The binder covers a mixed surface on an isochorismatase-like domain-containing protein from Perkinsus, where aromatic and aliphatic side chains lie among charged ones on loops and helices. All structures and outcomes here are computed predictions, untested by experiment.

Target sequence: MSFPTAASNMIRACAAKSVFMMCDMQPVFAKTIQKMPHVVETANTLLSAANILNIPGVVTEQYPEKLGHTLPELDTSHCRVFNKHAFSMMTDDVTEYLEKECRGRDQYILMGIESHICIAQTTLDILSGHPDSTVFLVTDGISSSRLLDRSTALHRLSRVGAVLTTSEGLIFDMMRTKDHANFK

Starting design, a 90-residue minibinder: SSSEEEEAVNVFMYVISMLRNSDLSDEEKVELFVEVFFDDVDDDDDPEKADELLQAMIEYILTGNISELQDLIDNDPAIPRLILSLLSRR

Structure prediction before any mutation:
């Protein structure tokens, strides 16, 4: 059995191998989350980067008929949006989409809310179901209503093999890996 | 209860926990909770059960005492069905 923690930390994000995943950026949650304006700014940056770099996007909404849809300032027009009732984003619908439309993409770029609930459950599902994959947690795009829940979740997830990064760190990885692919 | 009812209860409890954990004032917490879940109580809802659930949730939001809410969820099968109905409407 591999120990993905050390090996995963050596992997640079590569746009051609990536799927962007944005979790539950909805109005009811926005009012309670620490640092939410910064999380939204990061979401805009990553949505733009995914569009420019042709990274497919998966967006989830928890009970959107009741809790509201994705925040209107976030342009998800280039993403596939899924409704969910479970905490993990890895529902049957999302799993089917990834298998059919994102074949060969083994790098998951994850952001959204809450760090210790939906993000944690999604990360654990990805790593357990796809043990050779990499999960990049974009920490400036991940938060909770309490900062202790955020910090504890990120620490836990790093210990099980998720790669903590920031939006800028992630984007610079992808610029480098694109330049190396183009050079050869 | 069905897996749909269990999922609904989990999300309902999660939203309340998020409100309790937030920096919002007690008034803002109750106002947002009522606005999200109770603005459009359906004619088909049992009004007595809706009132019981609302009172138990306000108690939990304001005081942290979950015992009435937990008792309703655990012991009254009408409560998970009501919660599912509340989450499924527009």
């Amino acid at each position: 059995m591999s120990f993905p923690t050390a090996a995963s930390n050596m992997i640079r994000a590569c746009a051609a191998k990536s799927v962007f995943m944005m979790c539950d950026m909805q109005p009811v949650f926005a009012k309670t989350i620490q640092k939410m304006p910064h999380v939204v700014e990061t979401a805009n940056t990553l949505l733009s980067a995914a569009n420019i770099l042709n990274i497919p996007g998966v967006v989830t909404e928890q009970y959107p008929e009741k809790l509201g849809h994705t925040l209107p300032e976030l342009d998800t027009s280039h993403c596939r949006v899924f409704n969910k009732h479970a905490f993990s984003m890895m529902t049957d619908d999302v799993t089917e989409y990834l298998e059919k439309e994102c074949r060969g993409r083994d790098q998951y770029i994850l952001m959204g809310i809450e760090s210790h609930i939906c993000i944690a459950q999604t990360t654990l599902d990805i790593l357990s179901g796809h043990p050779d994959s990499t999960v990049f947690l974009v920490t400036d795009g991940i938060s909770s209503s309490r900062l202790l829940d955020r910090s504890t979740a990120l620490h836990r997830l790093s210990r099980v093999g998720a790669v903590l990064t920031t939006s800028e760190g992630l984007i610079f990885d992808m610029m480098r890996t694109k330049d190396h692919a183009n050079f050869k | 209860s069905s897996s749909e009812e269990e999922e609904a209860v989990n999300v309902f409890m999660y939203v309340i926990s998020m409100l309790r954990n937030s920096d919002l004032s007690d008034e803002e917490k109750v106002e947002l909770f009522v606005e999200v879940f109770f603005d459009d109580v359906d004619d088909d809802d049992d009004p007595e059960k809706a009132d019981e659930l609302l009172q138990a949730m306000i108690e939990y939001i304001l005081t942290g005492n979950i015992s009435e809410l937990q008792d309703l969820i655990d012991n009254d099968p009408a409560i998970p069905r009501l919660i599912l109905s509340l989450l499924s409407r527009r």

The binder's first helix runs across the target's Tyr63, Phe87, Phe29 and Thr32, while its second and fifth helices meet the target's Lys66. Each candidate swaps binder residues in the running best, initially the starting design.

## Candidate 1

With arginine in place of Ala8, glutamate in place of Leu32, phenylalanine in place of Leu84 and methionine in place of Leu86, the predicted interface is far worse. Glu32 forms a salt bridge with the target's Lys31, and Arg8 presses against its Tyr63. However, the binder's Phe37 and Leu87 lose their packing on the target's Leu67 and Tyr63, respectively. An attractive charge pair does not guarantee a better design.

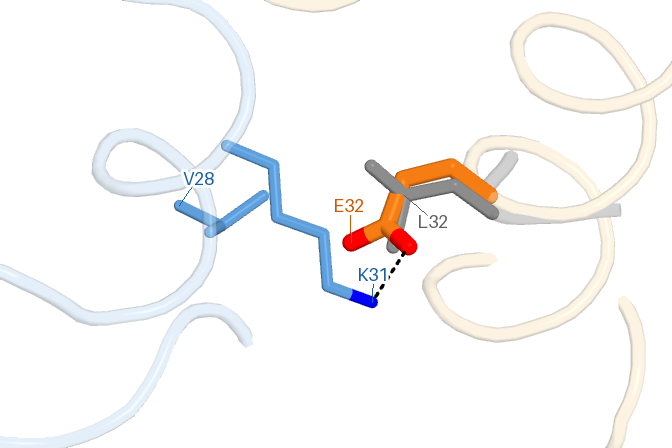
Glutamate in place of Leu32 near the target's Val28 and Lys31, with the old side chain gray, the new one orange and target residues blue. The close-ups each come from a single predicted structure, whose polar contacts are dashed; some don't hold up in repeat predictions, and the text doesn't count them.

## Candidate 2

This candidate has glutamate in place of Ala8, leucine in place of Tyr14, lysine in place of Ser22 and proline in place of Leu24. Modeling suggests a large loss of affinity and finds no reliable placement for the binder. Tyr14 had touched the target's Phe29, Phe87 and Ile117 and hydrogen-bonded to its Glu114. Leucine cannot make that bond, but any of the swaps could be responsible.

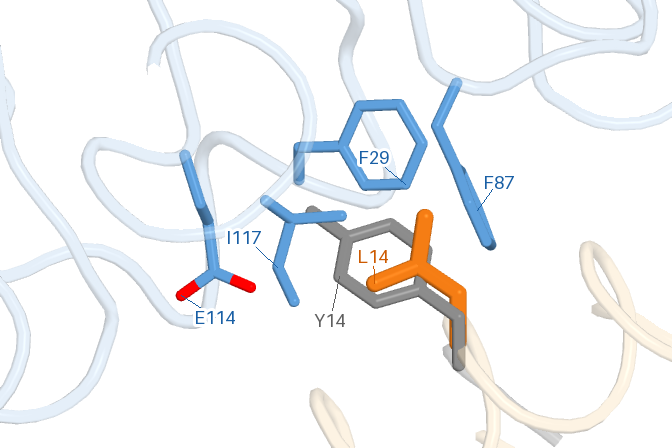
Leucine in place of Tyr14, overlaid on the earlier pose, with the target's Phe29, Phe87, Glu114 and Ile117.

## Candidate 3

Proline in place of Leu87 brings a predicted affinity loss. In the fifth helix, leucine rested on the target's Tyr63 and Lys66, whereas proline only grazes the lysine. New contacts along the first helix do not compensate. Proline probably lacks the reach needed here, and may also distort the helix.

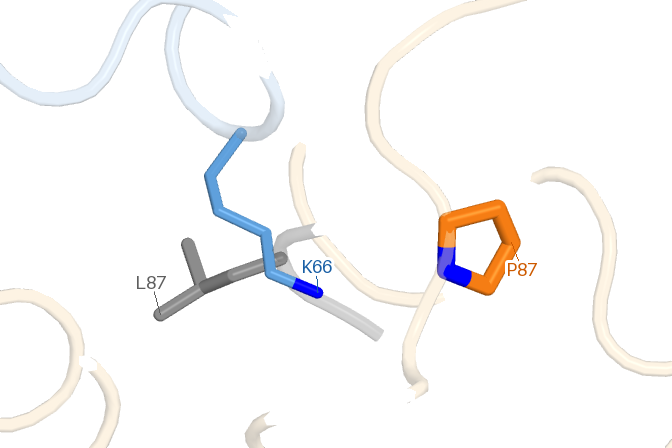
Proline in place of Leu87 near the target's Lys66, with the old binder overlaid on the new pose.

## Candidate 4

With lysine in place of Leu54, the binder likely ranks above the running best, and the swap is kept. Neither residue at this third-helix position touches the target consistently, so contacts do not explain the gain.

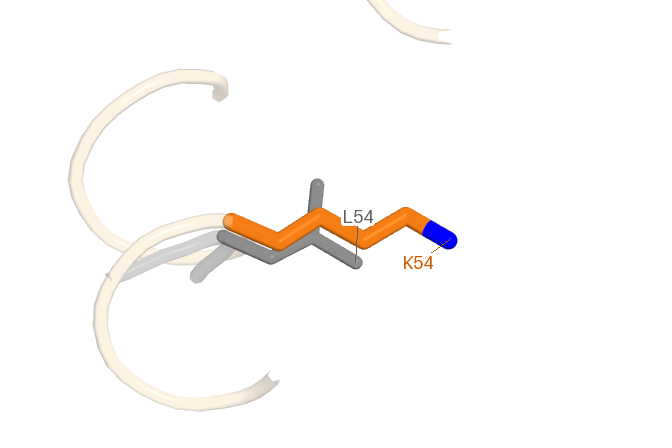
Lysine in place of Leu54, with no target residue close enough to draw.

## Candidate 5

Here arginine replaces Ala8, leucine replaces Asn10, tyrosine replaces Glu35 and tyrosine replaces Leu86. The predicted consequence for complex formation is a large loss, with no dependable pose. Previously, Asn10 lay against the target's Phe87 and the backbone of Leu86 bonded to its Lys66. Crowding by larger side chains is possible, but no single swap can be blamed.

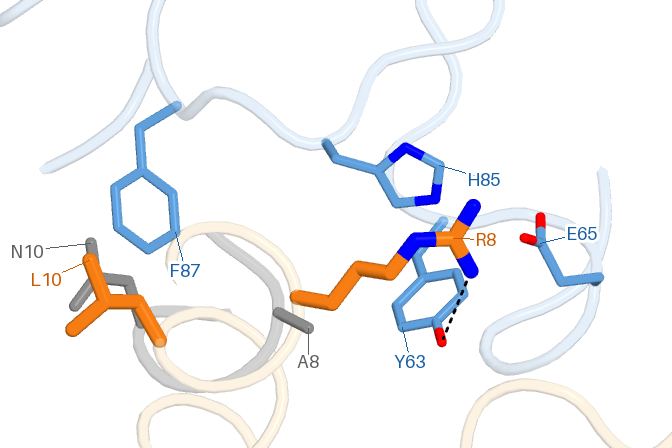
Arginine in place of Ala8 and leucine in place of Asn10, with the target's Tyr63, Glu65, His85 and Phe87.

## Candidate 6

After aspartate in place of Glu7, valine in place of Ala8, tyrosine in place of Val11 and threonine in place of Ser88, predicted binding is sharply reduced. Tyr11 retains valine's contacts with the target's Gln62 and Tyr63 and adds Phe29, Leu67 and Phe87. Meanwhile, the binder's Asn10, Tyr14 and Val36 each lose a contact. The added bulk may displace its neighbors.

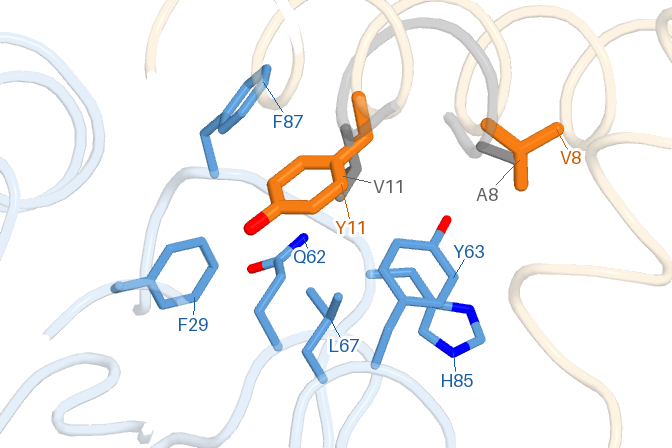
Tyrosine in place of Val11 and valine in place of Ala8, with the target's Phe29, Gln62, Tyr63, Leu67 and Phe87.

## Candidate 7

With leucine in place of Met13, glutamine in place of Tyr14, serine in place of Met18 and methionine in place of Leu87, the interface is likely better. This becomes the running best.

Gln14 still meets the target's Phe87 and Ile117 but gives up the bond to Glu114. Ser18 trades methionine's packing for a hydrogen bond to the target's Thr32. The binder's Val15 now reaches the target's Phe29, Met87 lies against its Tyr63 and Lys66, and Leu13 stays off the interface. Smaller side chains may let the first helix seat better, though the swaps share the credit.

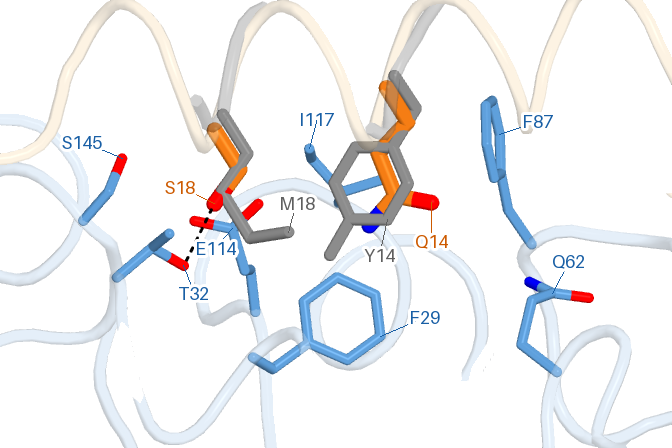
Glutamine in place of Tyr14 and serine in place of Met18, with the target's Phe29, Thr32, Phe87, Glu114 and Ile117.

## Candidate 8

This candidate has alanine in place of both Glu7 and Val11, tyrosine in place of Asn21 and lysine in place of Arg89. Modeling suggests that affinity is roughly retained, so the running best stands. Ala11 still touches the target's Gln62 and Tyr63, and Tyr21 its Arg146, while Lys89 loses a backbone bond to its Lys66. A small side chain seems sufficient at position 11.

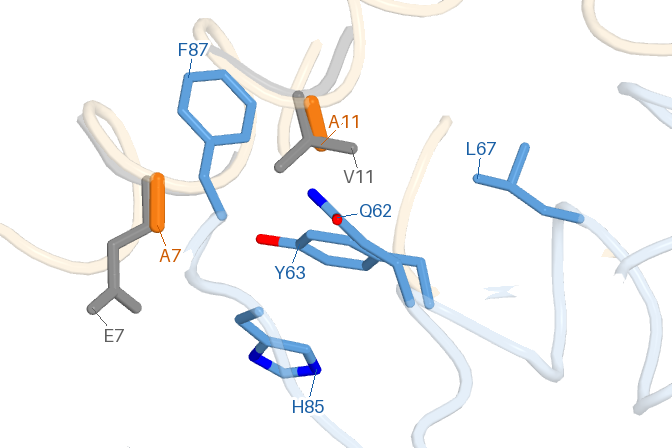
Alanine in place of Val11 and Glu7, with the target's Gln62, Tyr63, Leu67, His85 and Phe87.

## Candidate 9

Methionine in place of both Gln14 and Leu19, serine in place of Asp23 and glutamate in place of Phe37 give about the same predicted affinity, and are not kept. Flexible Met14 adds contacts with the target's Phe29, Gln62 and Cys118, and the backbone of Glu37 bonds to its Lys66. Hydrogen bonds from binder position 23 to the target's Gln34 and from position 89 to Lys66 disappear. Gains and losses may cancel.

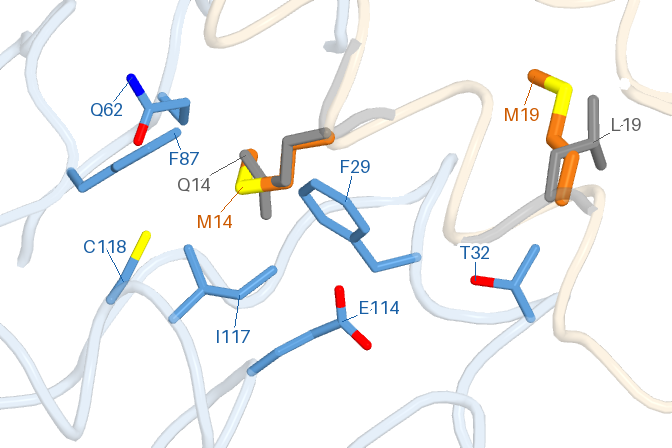
Methionine in place of Gln14 and Leu19, with the target's Phe29, Thr32, Gln62, Phe87, Ile117 and Cys118.

## Candidate 10

With arginine in place of Glu68, the binder likely ranks alongside the running best, which stays. This fourth-helix position makes no lasting target contact either way, which may be why reversing its charge matters little.

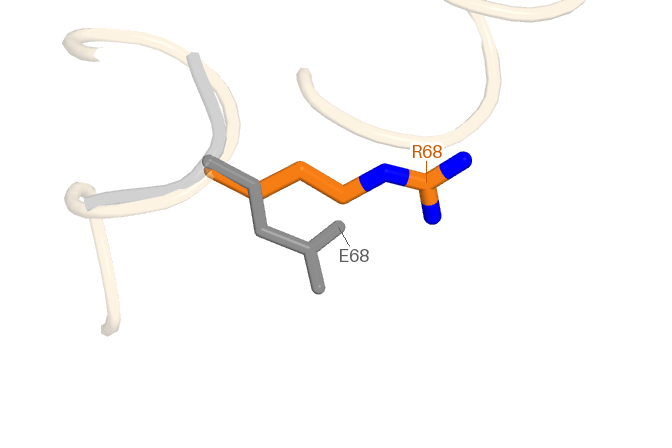
Arginine in place of Glu68, with no target residue within drawing range.

## Candidate 11

Valine in place of Ala8 is predicted to hinder complex formation. Alanine's backbone hydrogen-bonds to the target's Tyr63, while valine packs against that residue without the bond. The binder's Val11 gains contact with the target's His85, to no net benefit. The branched side chain probably obstructs a close backbone approach.

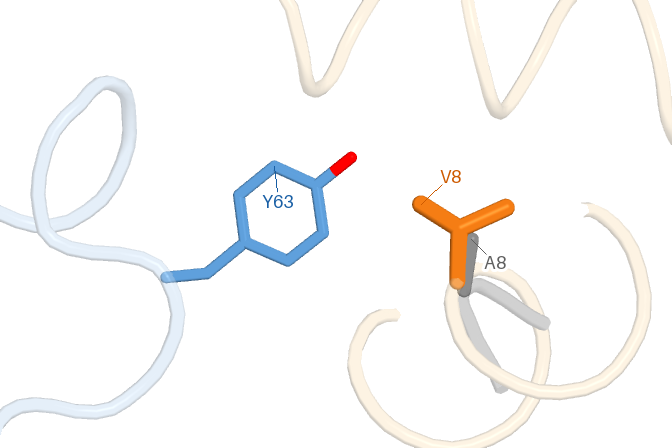
Valine in place of Ala8 beside the target's Tyr63.

## Candidate 12

After tyrosine in place of Ala8, threonine in place of Val11, leucine in place of Ser22 and tyrosine in place of Phe37, modeled binding is greatly reduced, and the binder's placement is uncertain. Ala8 and Val11 had both met the target's Tyr63, and Ser22 its Thr32. A ring at position 8 plausibly crowds the site, although the other swaps may contribute.

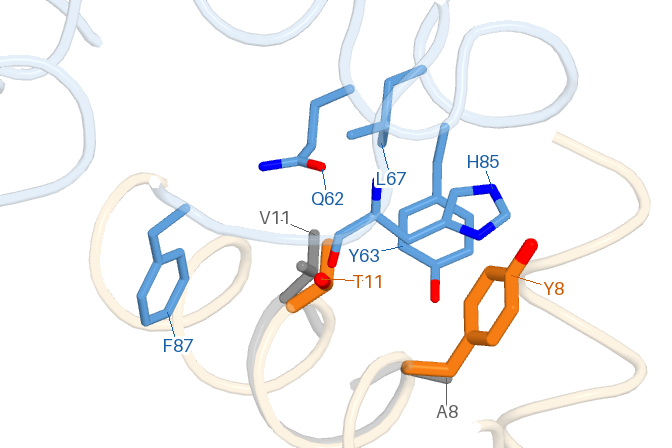
Threonine in place of Val11 and tyrosine in place of Ala8, overlaid on the earlier pose, with the target's Gln62, Tyr63 and His85.

## Candidate 13

With isoleucine in place of both Leu19 and Leu86, alanine in place of Phe33 and proline in place of Asp42, the predicted interface is better, and all four are carried forward. Ile19 rests on the target's Thr32, which leucine only brushed. Ile86 preserves the backbone bond to the target's Lys66, though the binder's Arg89 loses its own. Ala33 and Pro42 lie off the interface. Snugger packing at position 19 may help, but is not tested alone.

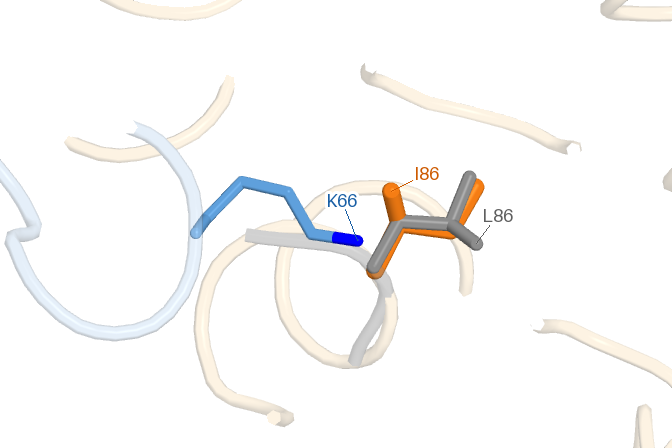
Isoleucine in place of Leu86 beside the target's Lys66.

## Candidate 14

Here lysine replaces Asn10, phenylalanine replaces Ile19, and isoleucine replaces both Leu24 and Phe37. Modeling suggests that the binder loses much affinity. Phe19 extends to the target's Val28, and Lys10 still touches its Phe87. A backbone bond to the target's Lys66 appears at Ile37 as the one from Ile86 vanishes. These modest shifts do not clearly explain so large a drop.

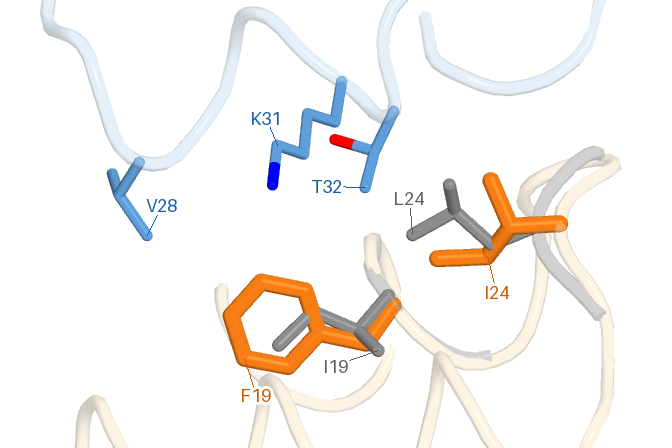
Phenylalanine in place of Ile19 and isoleucine in place of Leu24, with the target's Val28, Lys31 and Thr32.

## Candidate 15

Isoleucine in place of Ala8 brings a large predicted affinity loss. As with valine, side-chain packing replaces the backbone bond to the target's Tyr63, and the binder's Glu7 also leaves the target's His85. The two single swaps suggest that this position has little room to spare.

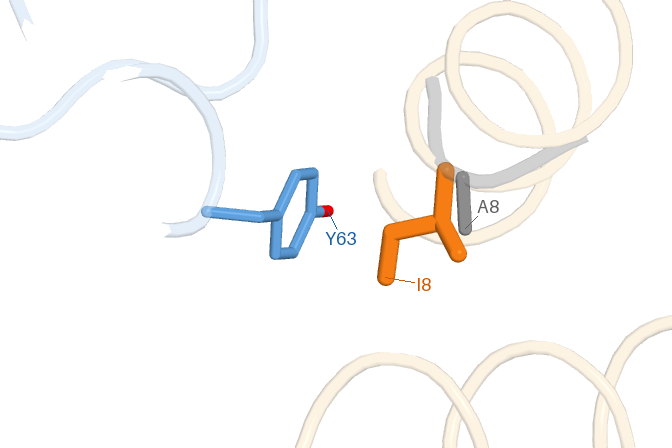
Isoleucine in place of Ala8 beside the target's Tyr63.

## Candidate 16

With leucine in place of Gln14, isoleucine in place of Val15, and lysine in place of both Ser18 and Arg90, the binder likely ranks far below the running best. Lys18 forms a salt bridge with the target's Glu114 but forfeits the bond to Thr32, and Leu14 misses the target's Phe29. The binder's Glu7, Asn10 and Ile19 also lose packing, suggesting that the first helix sits less well.

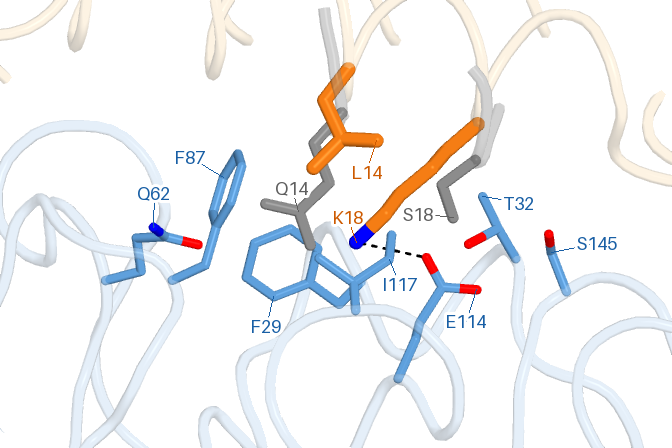
Lysine in place of Ser18 and leucine in place of Gln14, with the target's Phe29, Thr32, Phe87, Glu114 and Ile117.

## What the target wants

The best design is candidate 13, which includes the swaps from candidates 4 and 7. It is predicted to bind far better than the start, with a confidently modeled interface.

Final sequence: SSSEEEEAVNVFLQVISSIRNSDLSDEEKVELAVEVFFDDVPDDDDPEKADELKQAMIEYILTGNISELQDLIDNDPAIPRLILSIMSRR

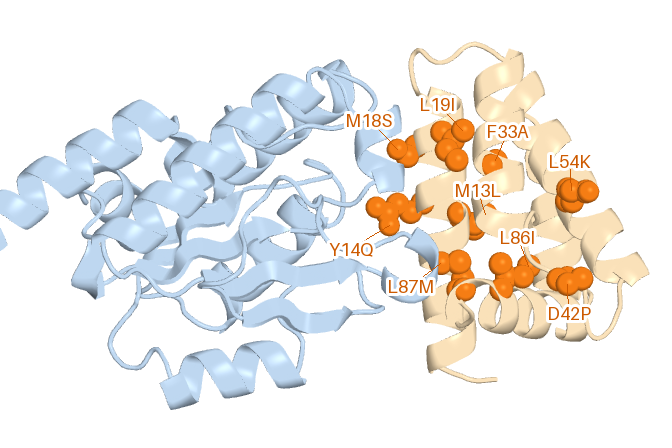
The final complex, with the target pale blue, the binder pale orange and side chains that differ from the start as orange spheres.

The predictions favor a closely seated first helix. The clearest preference is alanine at binder position 8, whose backbone bonds to the target's Tyr63. On evidence from combined swaps, position 11 suits valine or alanine against the target's Gln62 and Tyr63, and position 14 suits glutamine or methionine against its Phe29, Phe87 and Ile117. The binder's Val15 covers the target's Phe29 and Leu67, while small, polar Ser18 and aliphatic Ile19 engage its Thr32.

The binder's Val36 and Ile86 hold the target's Lys66 through backbone bonds, and position 87 favors a long hydrophobic side chain, leucine or methionine, against the target's Tyr63 and Lys66.

The predictions disfavor larger residues at binder position 8 and proline at 87. They also caution against adding bulk or salt bridges at the expense of existing contacts.